# Shaping an antibody Fv against an ABC transporter C-terminal domain

The surface this antibody covers is mostly helical, with glutamates scattered among alanines, leucines, a methionine and a few aromatic side chains. It belongs to an ABC transporter C-terminal domain-containing protein from Tepidimonas sp., and the sequence here may be just one domain of it.

Target: TPSHPATDASAALPTPQRRLGYKERRELEALPGRIEALEAEQRTIEAELGNGTLYGRDPQRAQALAERHAAIEVALMEALERWEALDGWAREESRGSR

Starting Fv: VH: QVQLVQSGAEVKKPGSSVKVSCKASGGSIRDLAISWVRQAPGQGLEWMGWILPIFGLTNYAQKFQGRVIITADESSNTAYMELNSLKSEDTAVYYCAKQPNLLEFLFLDDDDDDEEIWGQGTMVTVSS VL: DIVLTQTPLSLPVSLGDQASISCRSSQSLPRRQRYTSRHWYLQKPGQSPKLLIYKADKRASGVPDRFSGSGSGTDFTLKISRVEAEDLGVYFCSQTFGYRLYTFGAGTKLELK

Predicted structure:
């Protein structure tokens, strides 16, 4: 788990300050590239699993690839959700400065 | 054609556990993706998690993480959902379902007309 | 988490009416929508939910052509061109994200006036 939930009792506080800090802006800039890398790895795994014969020939490798695919899916969902949140926060910051 | 038949209604006390079964026929449970969804009386549908028995993989909704265990037993062709530390708000009908397109990404099958099949539901009542 | 907002929550009709039910997803990022599929279910009293529409506009096997789905982005709609008695019940919109996550709307009760 990357963040401590109590991190932040004050730092994870839903402070009314909807400003992106420097780290959060860097994160927003980095997320598309990270997502592309995850998608590429996922496609590679799907191709290796695609005809189903691997499960009979090498079940340990098939299981490892399926587990990696699931881990990539979790990471990808988290990254996309994070991106949507940061992008929405950046838009609200613009509106709030009016 | 796959069919899913669930275990009978249960009455439970708070703090106990329930284990609902979902038996497949017309196909092997190993080859299915099985989701569990519940519905409190008069309420909407709430997804709890799924299992992909062929891969030995489970995934749980965050609300139920730590309380739910979903398993499958190929020898009995049955999936199970166990919910621990029951509370009165866990009173609901619990469904198992084979969902369409769940395995599409893993098998790269774009045109999957597999029927979505639901079990008949299992009423679990939690009361003191 | 994604919220699906259905409107209306109750839809009184006469047999033969047209009916339209809307669903709006809180998910707005176009890249995330690439992994999203949208579905409609009908639950009749005392029965399990039944899939009507999957992938936004495709009818499940055995579903009459009076049911149609449409939509793009965050908004999707179920239409019934001529309501019949067997269509009464509760309609749920649903959304999947990848192979792992399901979200349901609160439901729309289609009932006789």
């Amino acid at each position: 788990t990357p963040s401590h939930p109590a991190t932040d009792a004050s730092a994870a506080l839903p402070t009314p300050q909807r400003r992106l800090g420097y780290k959060e802006r860097r994160e927003l800039e980095a997320l598309p590239g990270r997502i592309e890398a995850l998608e590429a790895e996922q496609r590679t795994i799907e191709a290796e699993l695609g005809n189903g014969t691997l499960y009979g020939r090498d079940p340990q490798r098939a299981q490892a690839l399926a587990e990696r695919h699931a881990a990539i899916e979790v990471a990808l969902m988290e990254a996309l959700e994070r991106w949507e949140a940061l992008d929405g926060w950046a838009r609200e910051e613009s509106r709030g400065s009016r | 054609q796959v069919q899913l038949v669930q275990s009978g209604a249960e009455v439970k006390k708070p703090g106990s556990s329930v284990k609902v079964s979902c038996k497949a026929s017309g196909g092997s449970i190993r080859d299915l993706a099985i989701s569990w969804v519940r519905q409190a009386p008069g309420q909407g549908l709430e997804w709890m998690g799924w299992i992909l028995p062929i891969f030995g993989l489970t995934n749980y909704a965050q609300k139920f993480q730590g309380r739910v265990i979903i398993t499958a037993d190929e020898s009995s062709n049955t999936a199970y959902m166990e919910l621990n530390s029951l509370k009165s708000e866990d009173t609901a009908v619990y469904y198992c379902a084979k969902q369409p397109n769940l395995l599409e990404f893993l098998f790269l099958d774009d045109d999957d007309d597999d029927e979505e099949i639901w079990g008949q539901g299992t009423m679990v009542t939690v009361s003191s | 988490d994604i919220v699906l907002t259905q409107t209306p929550l109750s839809l009184p009709v006469s047999l033969g009416d047209q009916a339209s039910i809307s669903c709006r997803s809180s998910q707005s990022l176009p890249r995330r929508q690439r992994y999203t599929s949208r579905h409609w279910y009908l639950q009749k009293p005392g029965q399990s939910p039944k899939l009507l529409i999957y992938k936004a506009d495709k009818r499940a096997s055995g579903v009459p052509d009076r049911f149609s789905g449409s939509g793009s982005g965050t908004d999707f709609t179920l239409k019934i061109s001529r309501v019949e008695a067997e269509d009464l019940g509760v309609y749920f919109c649903s959304q999947t994200f990848g192979y792992r996550l399901y979200t349901f709307g609160a439901g729309t009760k289609l009932e006789l006036k």

Every structure and every change in binding below comes from a computer model's assessment of the interface, and none is measured. Numbering runs sequentially along each chain. Antibody residues carry VH or VL, and residues without a prefix are the target's.

At the start, VH lies against Tyr55, Ala66, His69 and Ala70, while VL covers Leu76, Met77, Leu80, Trp83 and the surrounding glutamates. Each step modifies the baseline, meaning the best design so far.

## Step 1: CDR-H3 and CDR-L1

With VH F105W + VL Y35K, predicted affinity decreases, and the baseline stays. VL Tyr35 hydrogen-bonds to Glu39 and rests against Leu76 and Leu80, whereas VH Phe105 has no consistent partner. Lysine could pair with Glu39 but may cover the leucines poorly. The variant cannot be placed reliably on the target, so neither substitution can be singled out.

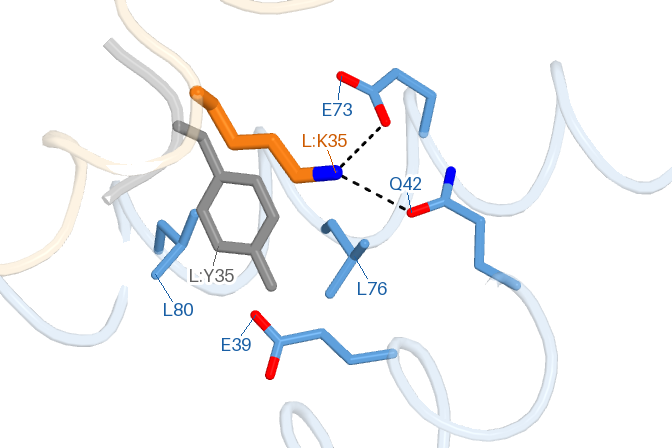
VL Y35K, with the old side chain in gray, the new one in orange, and target residues including Glu39, Leu76 and Leu80 in blue. Each close-up shows one of several predicted models, with close polar atoms joined by dashes; the text follows the consensus of the predictions, so the two can differ.

## Step 2: CDR-H2

VH L57A is predicted to bind far more weakly and is dropped. VH Leu57 sits against Ala70, and the shortened variant has no dependable binding mode. Since a target alanine offers only a methyl group, the antibody probably has to supply the reach.

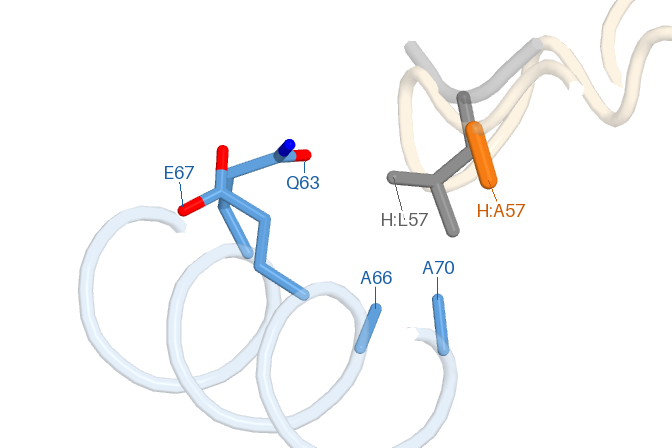
VH L57A laid onto the earlier pose, near Ala66, Glu67 and Ala70.

## Step 3: CDR-H2, CDR-L1 and CDR-L3

VH G56K + VH L57A + VL R34G + VL Y99L is predicted to diminish binding, so it is discarded. VH Gly56 and VL Arg34 make little or no contact, but VL Tyr99 hydrogen-bonds to His69, which a leucine side chain cannot do. The new geometry is uncertain, and with the damaging VH L57A included, the other substitutions cannot be judged.

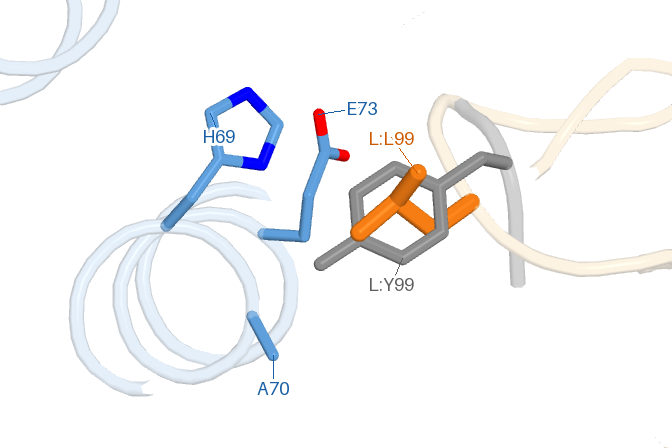
VL Y99L beside His69, Ala70 and Glu73.

## Step 4: CDR-L1

Predicted affinity decreases with VL L29N + VL R31T, and the pair is not kept. VL Leu29 lies against Trp83 and Glu84, while VL Arg31 forms a salt bridge with Glu39 and touches Leu80 and Trp83. Short polar replacements may leave this patch poorly covered, though there is no trustworthy pose to check.

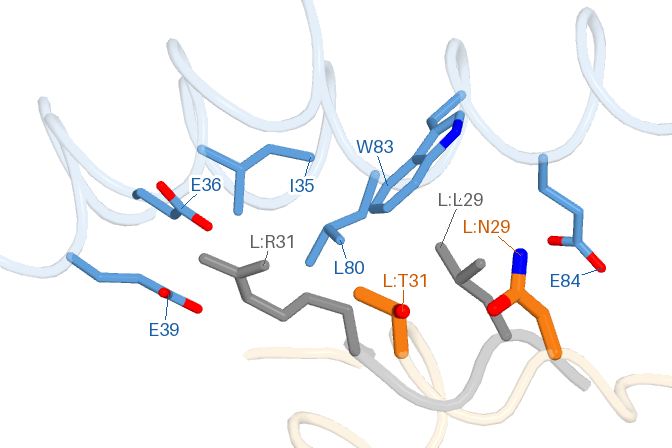
VL L29N + VL R31T near Glu39, Leu80, Trp83 and Glu84.

## Step 5: CDR-H2, CDR-L1 and CDR-L3

VH L57Y + VL S28Q + VL Y35F + VL R100H is predicted to bind more weakly, leaving the baseline unchanged. It puts a bulkier residue opposite Ala70 and removes the hydroxyl that bonds to Glu39. VL Ser28 and VL Arg100 have little or no contact to lose. The variant docks ambiguously, and the causes cannot be separated.

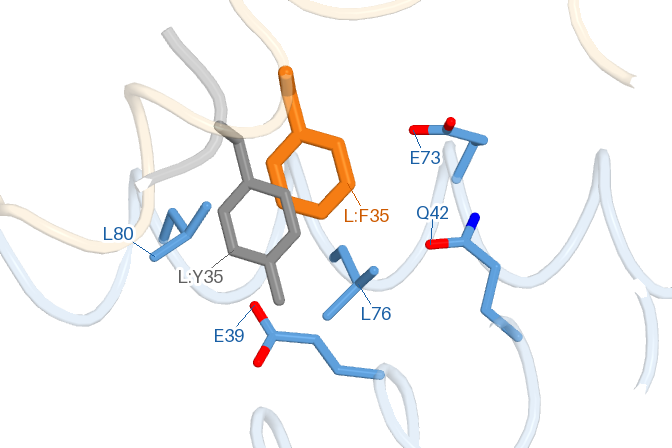
VL Y35F near Glu39, Gln42, Leu76 and Leu80.

## Step 6: CDR-L1

On its own, VL Y35F is predicted to diminish binding sharply and is rejected. Phenylalanine retains the ring that meets Leu76 and Leu80, yet no convincing complex emerges. Only the hydroxyl is missing, which suggests that its hydrogen bond to Glu39 helps anchor the loop.

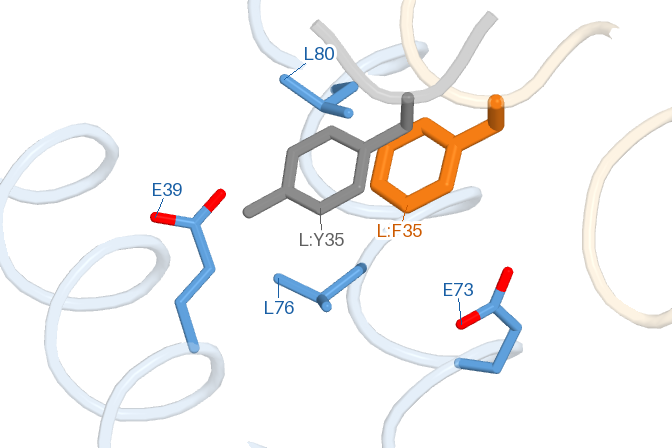
VL Y35F with Glu39, Glu73, Leu76 and Leu80.

## Step 7: CDR-H2, CDR-L1 and CDR-L3

VH F55N + VL R32D + VL Y99N + VL R100Y brings a large decrease in predicted affinity and is dropped. VL Arg32 forms salt bridges with Glu81 and Glu84, which would probably repel an aspartate. The rings that meet Ala66 and Glu73 also disappear. Any of these changes could matter, and the model settles on no clear arrangement.

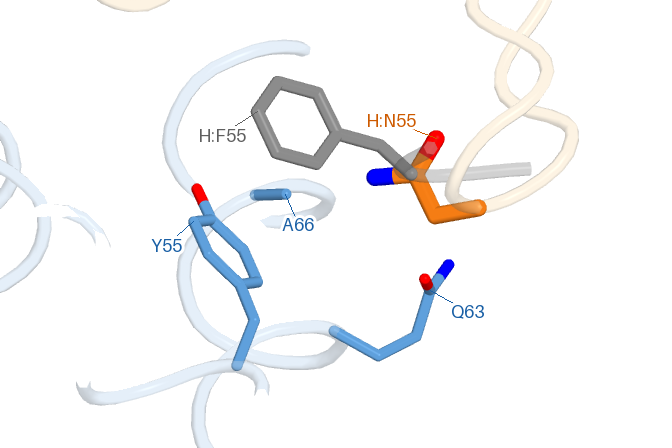
VH F55N laid onto the earlier pose, near Tyr55, Gln63 and Ala66.

## Step 8: CDR-L3

VL Y99S is predicted to boost binding and becomes the baseline. The tyrosine bonds to His69 and leans on Glu73, whereas serine hydrogen-bonds to Glu73 through both side chain and backbone. Its small size plausibly lets the loop approach that carboxylate.

The antibody also shifts. VH Phe105 now engages His69, VL Arg31 gives up Glu39 and Leu80 while gaining a backbone hydrogen bond with Glu84, and VL Arg32 loses its salt bridge to Glu84.

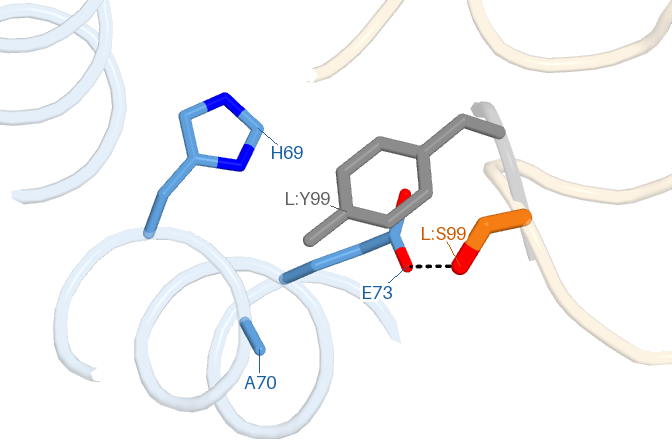
VL Y99S beside His69, Ala70 and Glu73.

## Step 9: CDR-H3, CDR-L1 and CDR-L3

With VH L108F + VH D109G + VL R31L + VL R100V, predicted affinity increases, and all four carry forward. VH Phe108 reaches Tyr55, where leucine has no lasting contact, and VH Gly109 grazes Asn51 and Gly52. VL Val100 nestles against Glu73, Val74 and Met77, replacing a marginal arginine contact. VL Leu31, however, loses its predecessor's contacts with Trp83, Glu84 and Asp87.

The pose moves again, with VH Leu103 replacing VH Phe105 at His69. Added nonpolar contact may outweigh the lost polar bonds, but no single substitution can claim the gain.

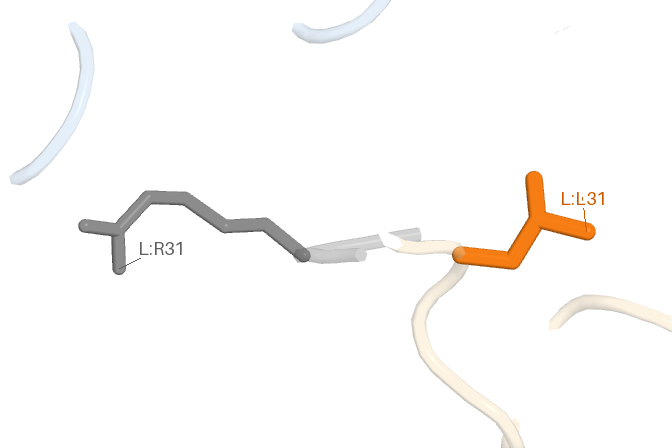
VL R31L with the old binder laid onto the new pose and no target residue close enough to draw.

## Step 10: CDR-H2, CDR-H3, CDR-L1 and CDR-L3

VH F55H + VH F108L + VL L29E + VL S99L is predicted to bind much more weakly and is discarded. Both phenylalanines touch Tyr55 in the baseline. The set also puts an acid where VL Leu29 meets Glu84 and removes the hydroxyl bonded to Glu73. Each is a plausible cost, but the variant's placement is too uncertain to tell.

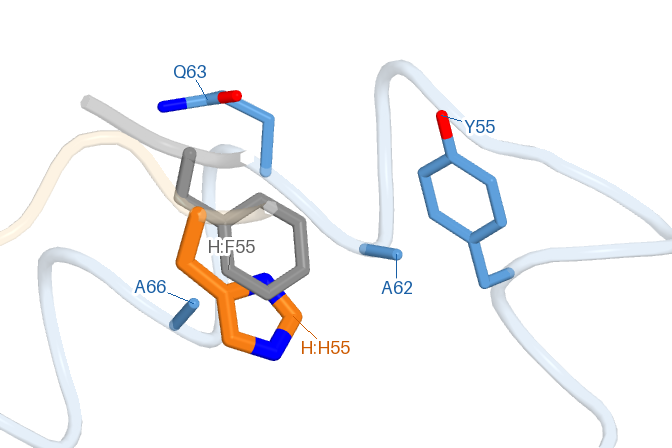
VH F55H laid onto the earlier pose, near Tyr55, Ala62, Gln63 and Ala66.

## Step 11: CDR-L3

VL F97L leaves predicted affinity about the same, so phenylalanine stays. Its ring spans Leu76, Met77 and Leu80, while leucine reaches only Met77. VL Tyr35 picks up contact with Met77, perhaps offsetting some of the loss.

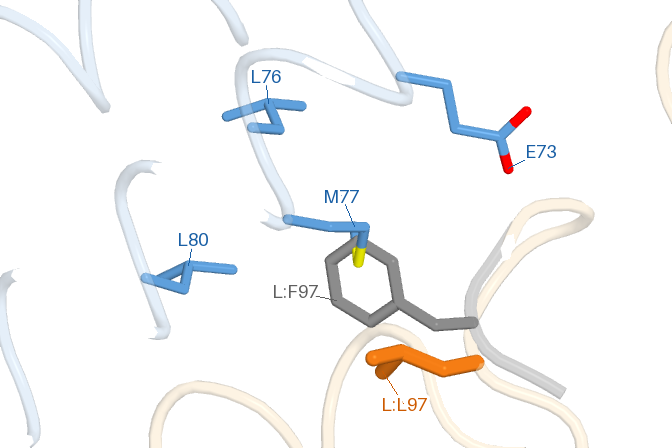
VL F97L beside Leu76, Met77 and Leu80.

## Step 12: CDR-H3 and CDR-L1

VH F107V + VL R32F is predicted to bind more tightly and becomes the baseline. VL Arg32 by now only brushes Leu80, whereas phenylalanine lies across Leu80, Glu81 and Glu84. Glutamates have methylene groups that a ring can rest on, despite their charged tips.

VH Val107 trades the phenylalanine's contacts with Leu49, Ala62, Leu65 and Ala66 for Tyr55, and VH Leu103 gains Ala66. Either substitution, or both, could account for the improvement.

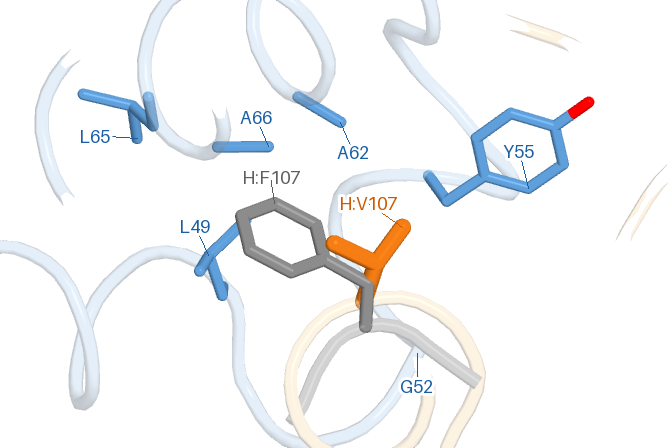
VH F107V among Leu49, Tyr55, Ala62, Leu65 and Ala66.

## Step 13: CDR-L1

Predicted affinity holds roughly steady with VL L29N + VL F32R, and the baseline stands. VL Asn29 loses the leucine's contact with Trp83 but hydrogen-bonds to Glu84. VL Arg32 exchanges contact with Leu80 for salt bridges to Glu81 and Glu84, while VL Ser28 loses its bonds to Glu84. Polar and nonpolar combinations seem comparably suited to this patch.

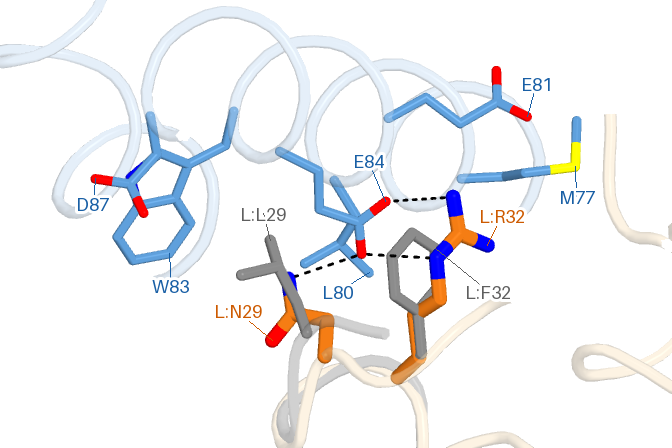
VL L29N + VL F32R near Leu80, Glu81, Trp83 and Glu84.

## Step 14: CDR-H2, CDR-L1 and CDR-L3

VH F55L + VL L31A + VL F32W + VL G98V makes little difference to predicted binding and is not adopted. VH Leu55 keeps the backbone hydrogen bond with Gln63 but loses Tyr55 and Ala66, and VL Ala31 scarcely reaches Leu80. Meanwhile, VL Trp32 still covers Leu80 and Glu81 and hydrogen-bonds to Glu84, and VL Val98 meets Glu73. The gains and losses may cancel.

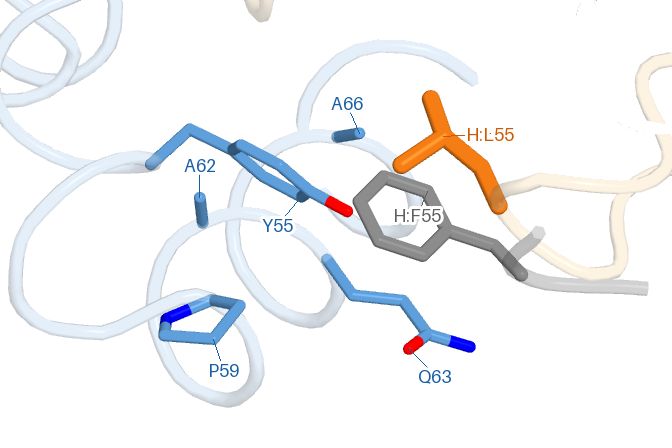
VH F55L near Tyr55, Gln63 and Ala66.

## Step 15: CDR-L1

VL L31D + VL Y35R is predicted to diminish binding and is dropped. VL Arg35 makes a salt bridge with Glu39 and a hydrogen bond to Gln42, but loses the tyrosine's hold on Leu76 and Leu80. VL Asp31 largely withdraws from Leu80 and adds negative charge near an acidic surface. The new polar bonds apparently cannot repay those costs.

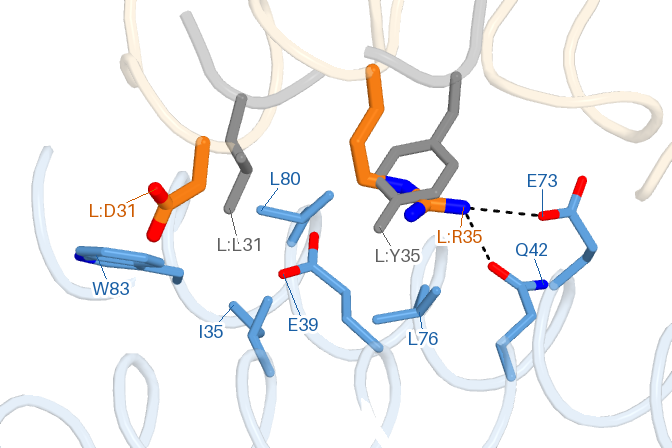
VL L31D + VL Y35R near Glu39, Gln42, Leu76, Leu80 and Trp83.

## Step 16: CDR-L1

With VL Y35N, predicted affinity decreases, so tyrosine remains. Asparagine only skims Glu39, Gln42 and Leu76, and new bonds from VL Arg34 to Gln42 and Glu46 do not rescue it. It is probably too short to bond to Glu39 and cover the leucines as tyrosine does.

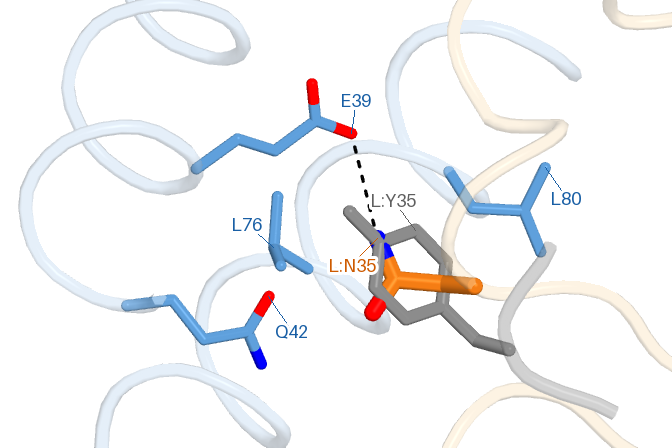
VL Y35N beside Glu39, Gln42, Leu76 and Leu80.

## Step 17: CDR-H3 and CDR-L3

VH L103I + VL S99F is predicted to bind far more weakly and is rejected. VH Leu103 touches Ala66 and His69, while the differently branched isoleucine holds neither. VL Phe99 meets Ala70 and Glu73 but lacks serine's hydrogen bonds, and CDR-H2 loses contacts too. Both sites may be sensitive to shape, although their effects are not separated here.

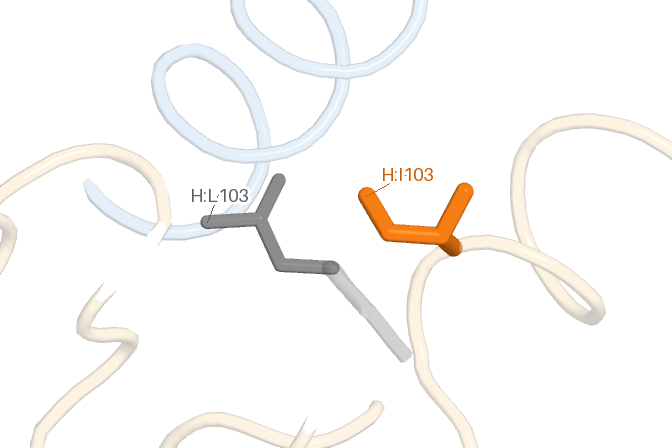
VH L103I with the old binder laid onto the new pose and no target residue close enough to draw.

## Step 18: CDR-H3, CDR-L1 and CDR-L3

VH L102T + VL L29N + VL V100T + VL L101S leaves predicted affinity essentially unchanged, and the baseline stays. VH position 102 is peripheral either way, and VL Asn29 loosens the contact with Trp83 and Glu84. VL Thr100 keeps Glu73 while swapping Val74 for Met77, and VL Ser101 still touches Met77. Small polar residues appear tolerable in this combination.

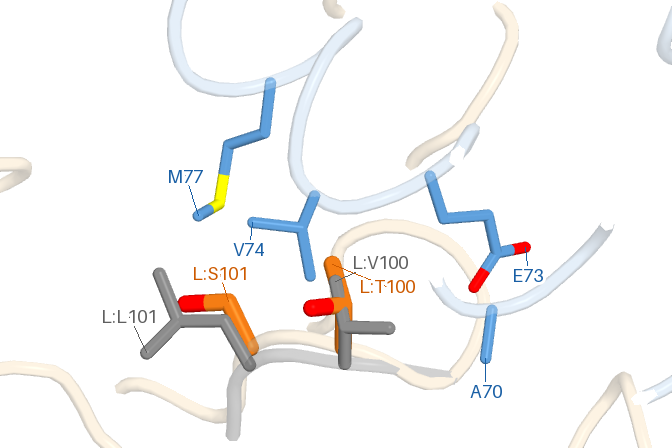
VL V100T + VL L101S near Glu73, Val74 and Met77.

## The resulting design

The best design is the baseline from step 12, carrying VH F107V + L108F + D109G and VL R31L + R32F + Y99S + R100V. It is predicted to bind far more tightly than the starting Fv, with moderate confidence in the modelled interface.

Final Fv: VH: QVQLVQSGAEVKKPGSSVKVSCKASGGSIRDLAISWVRQAPGQGLEWMGWILPIFGLTNYAQKFQGRVIITADESSNTAYMELNSLKSEDTAVYYCAKQPNLLEFLVFGDDDDDEEIWGQGTMVTVSS VL: DIVLTQTPLSLPVSLGDQASISCRSSQSLPLFQRYTSRHWYLQKPGQSPKLLIYKADKRASGVPDRFSGSGSGTDFTLKISRVEAEDLGVYFCSQTFGSVLYTFGAGTKLELK

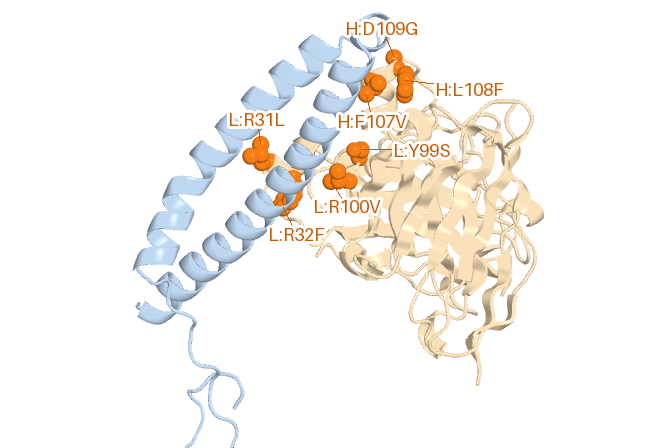
The whole final complex, with the target in pale blue, the binder in pale orange, and side chains that differ from the start as orange spheres.

## What this target wants

The predictions most clearly favor tyrosine at VL 35, with its hydroxyl on Glu39 and its ring over Leu76 and Leu80, and serine at VL 99, hydrogen-bonded to Glu73. They also prefer leucine to alanine at VH 57, which finishes beside Ala66 and Glu67. Each of these preferences is supported by a substitution made alone.

Around those anchors, they favor nonpolar coverage: VH Phe55, Val107 and Phe108 at the target's Tyr55, VH Leu103 at Ala66 and His69, VL Val100 at Val74, and VL Phe32 at Leu80. This evidence is less direct because it comes from combined changes. There is latitude at VL 97, which accepts leucine, and in some combinations at VH 55 and VL 29, 31, 32, 100 and 101.

The predictions argue against replacing VL Tyr35 or trimming VH Leu57. They also disfavor the combinations that put a large hydrophobic residue in place of VL Ser99 or an acid into CDR-L1. Although the surface is rich in glutamate, extra salt bridges bring no predicted gain in the variants that give up contact with its leucines to make them.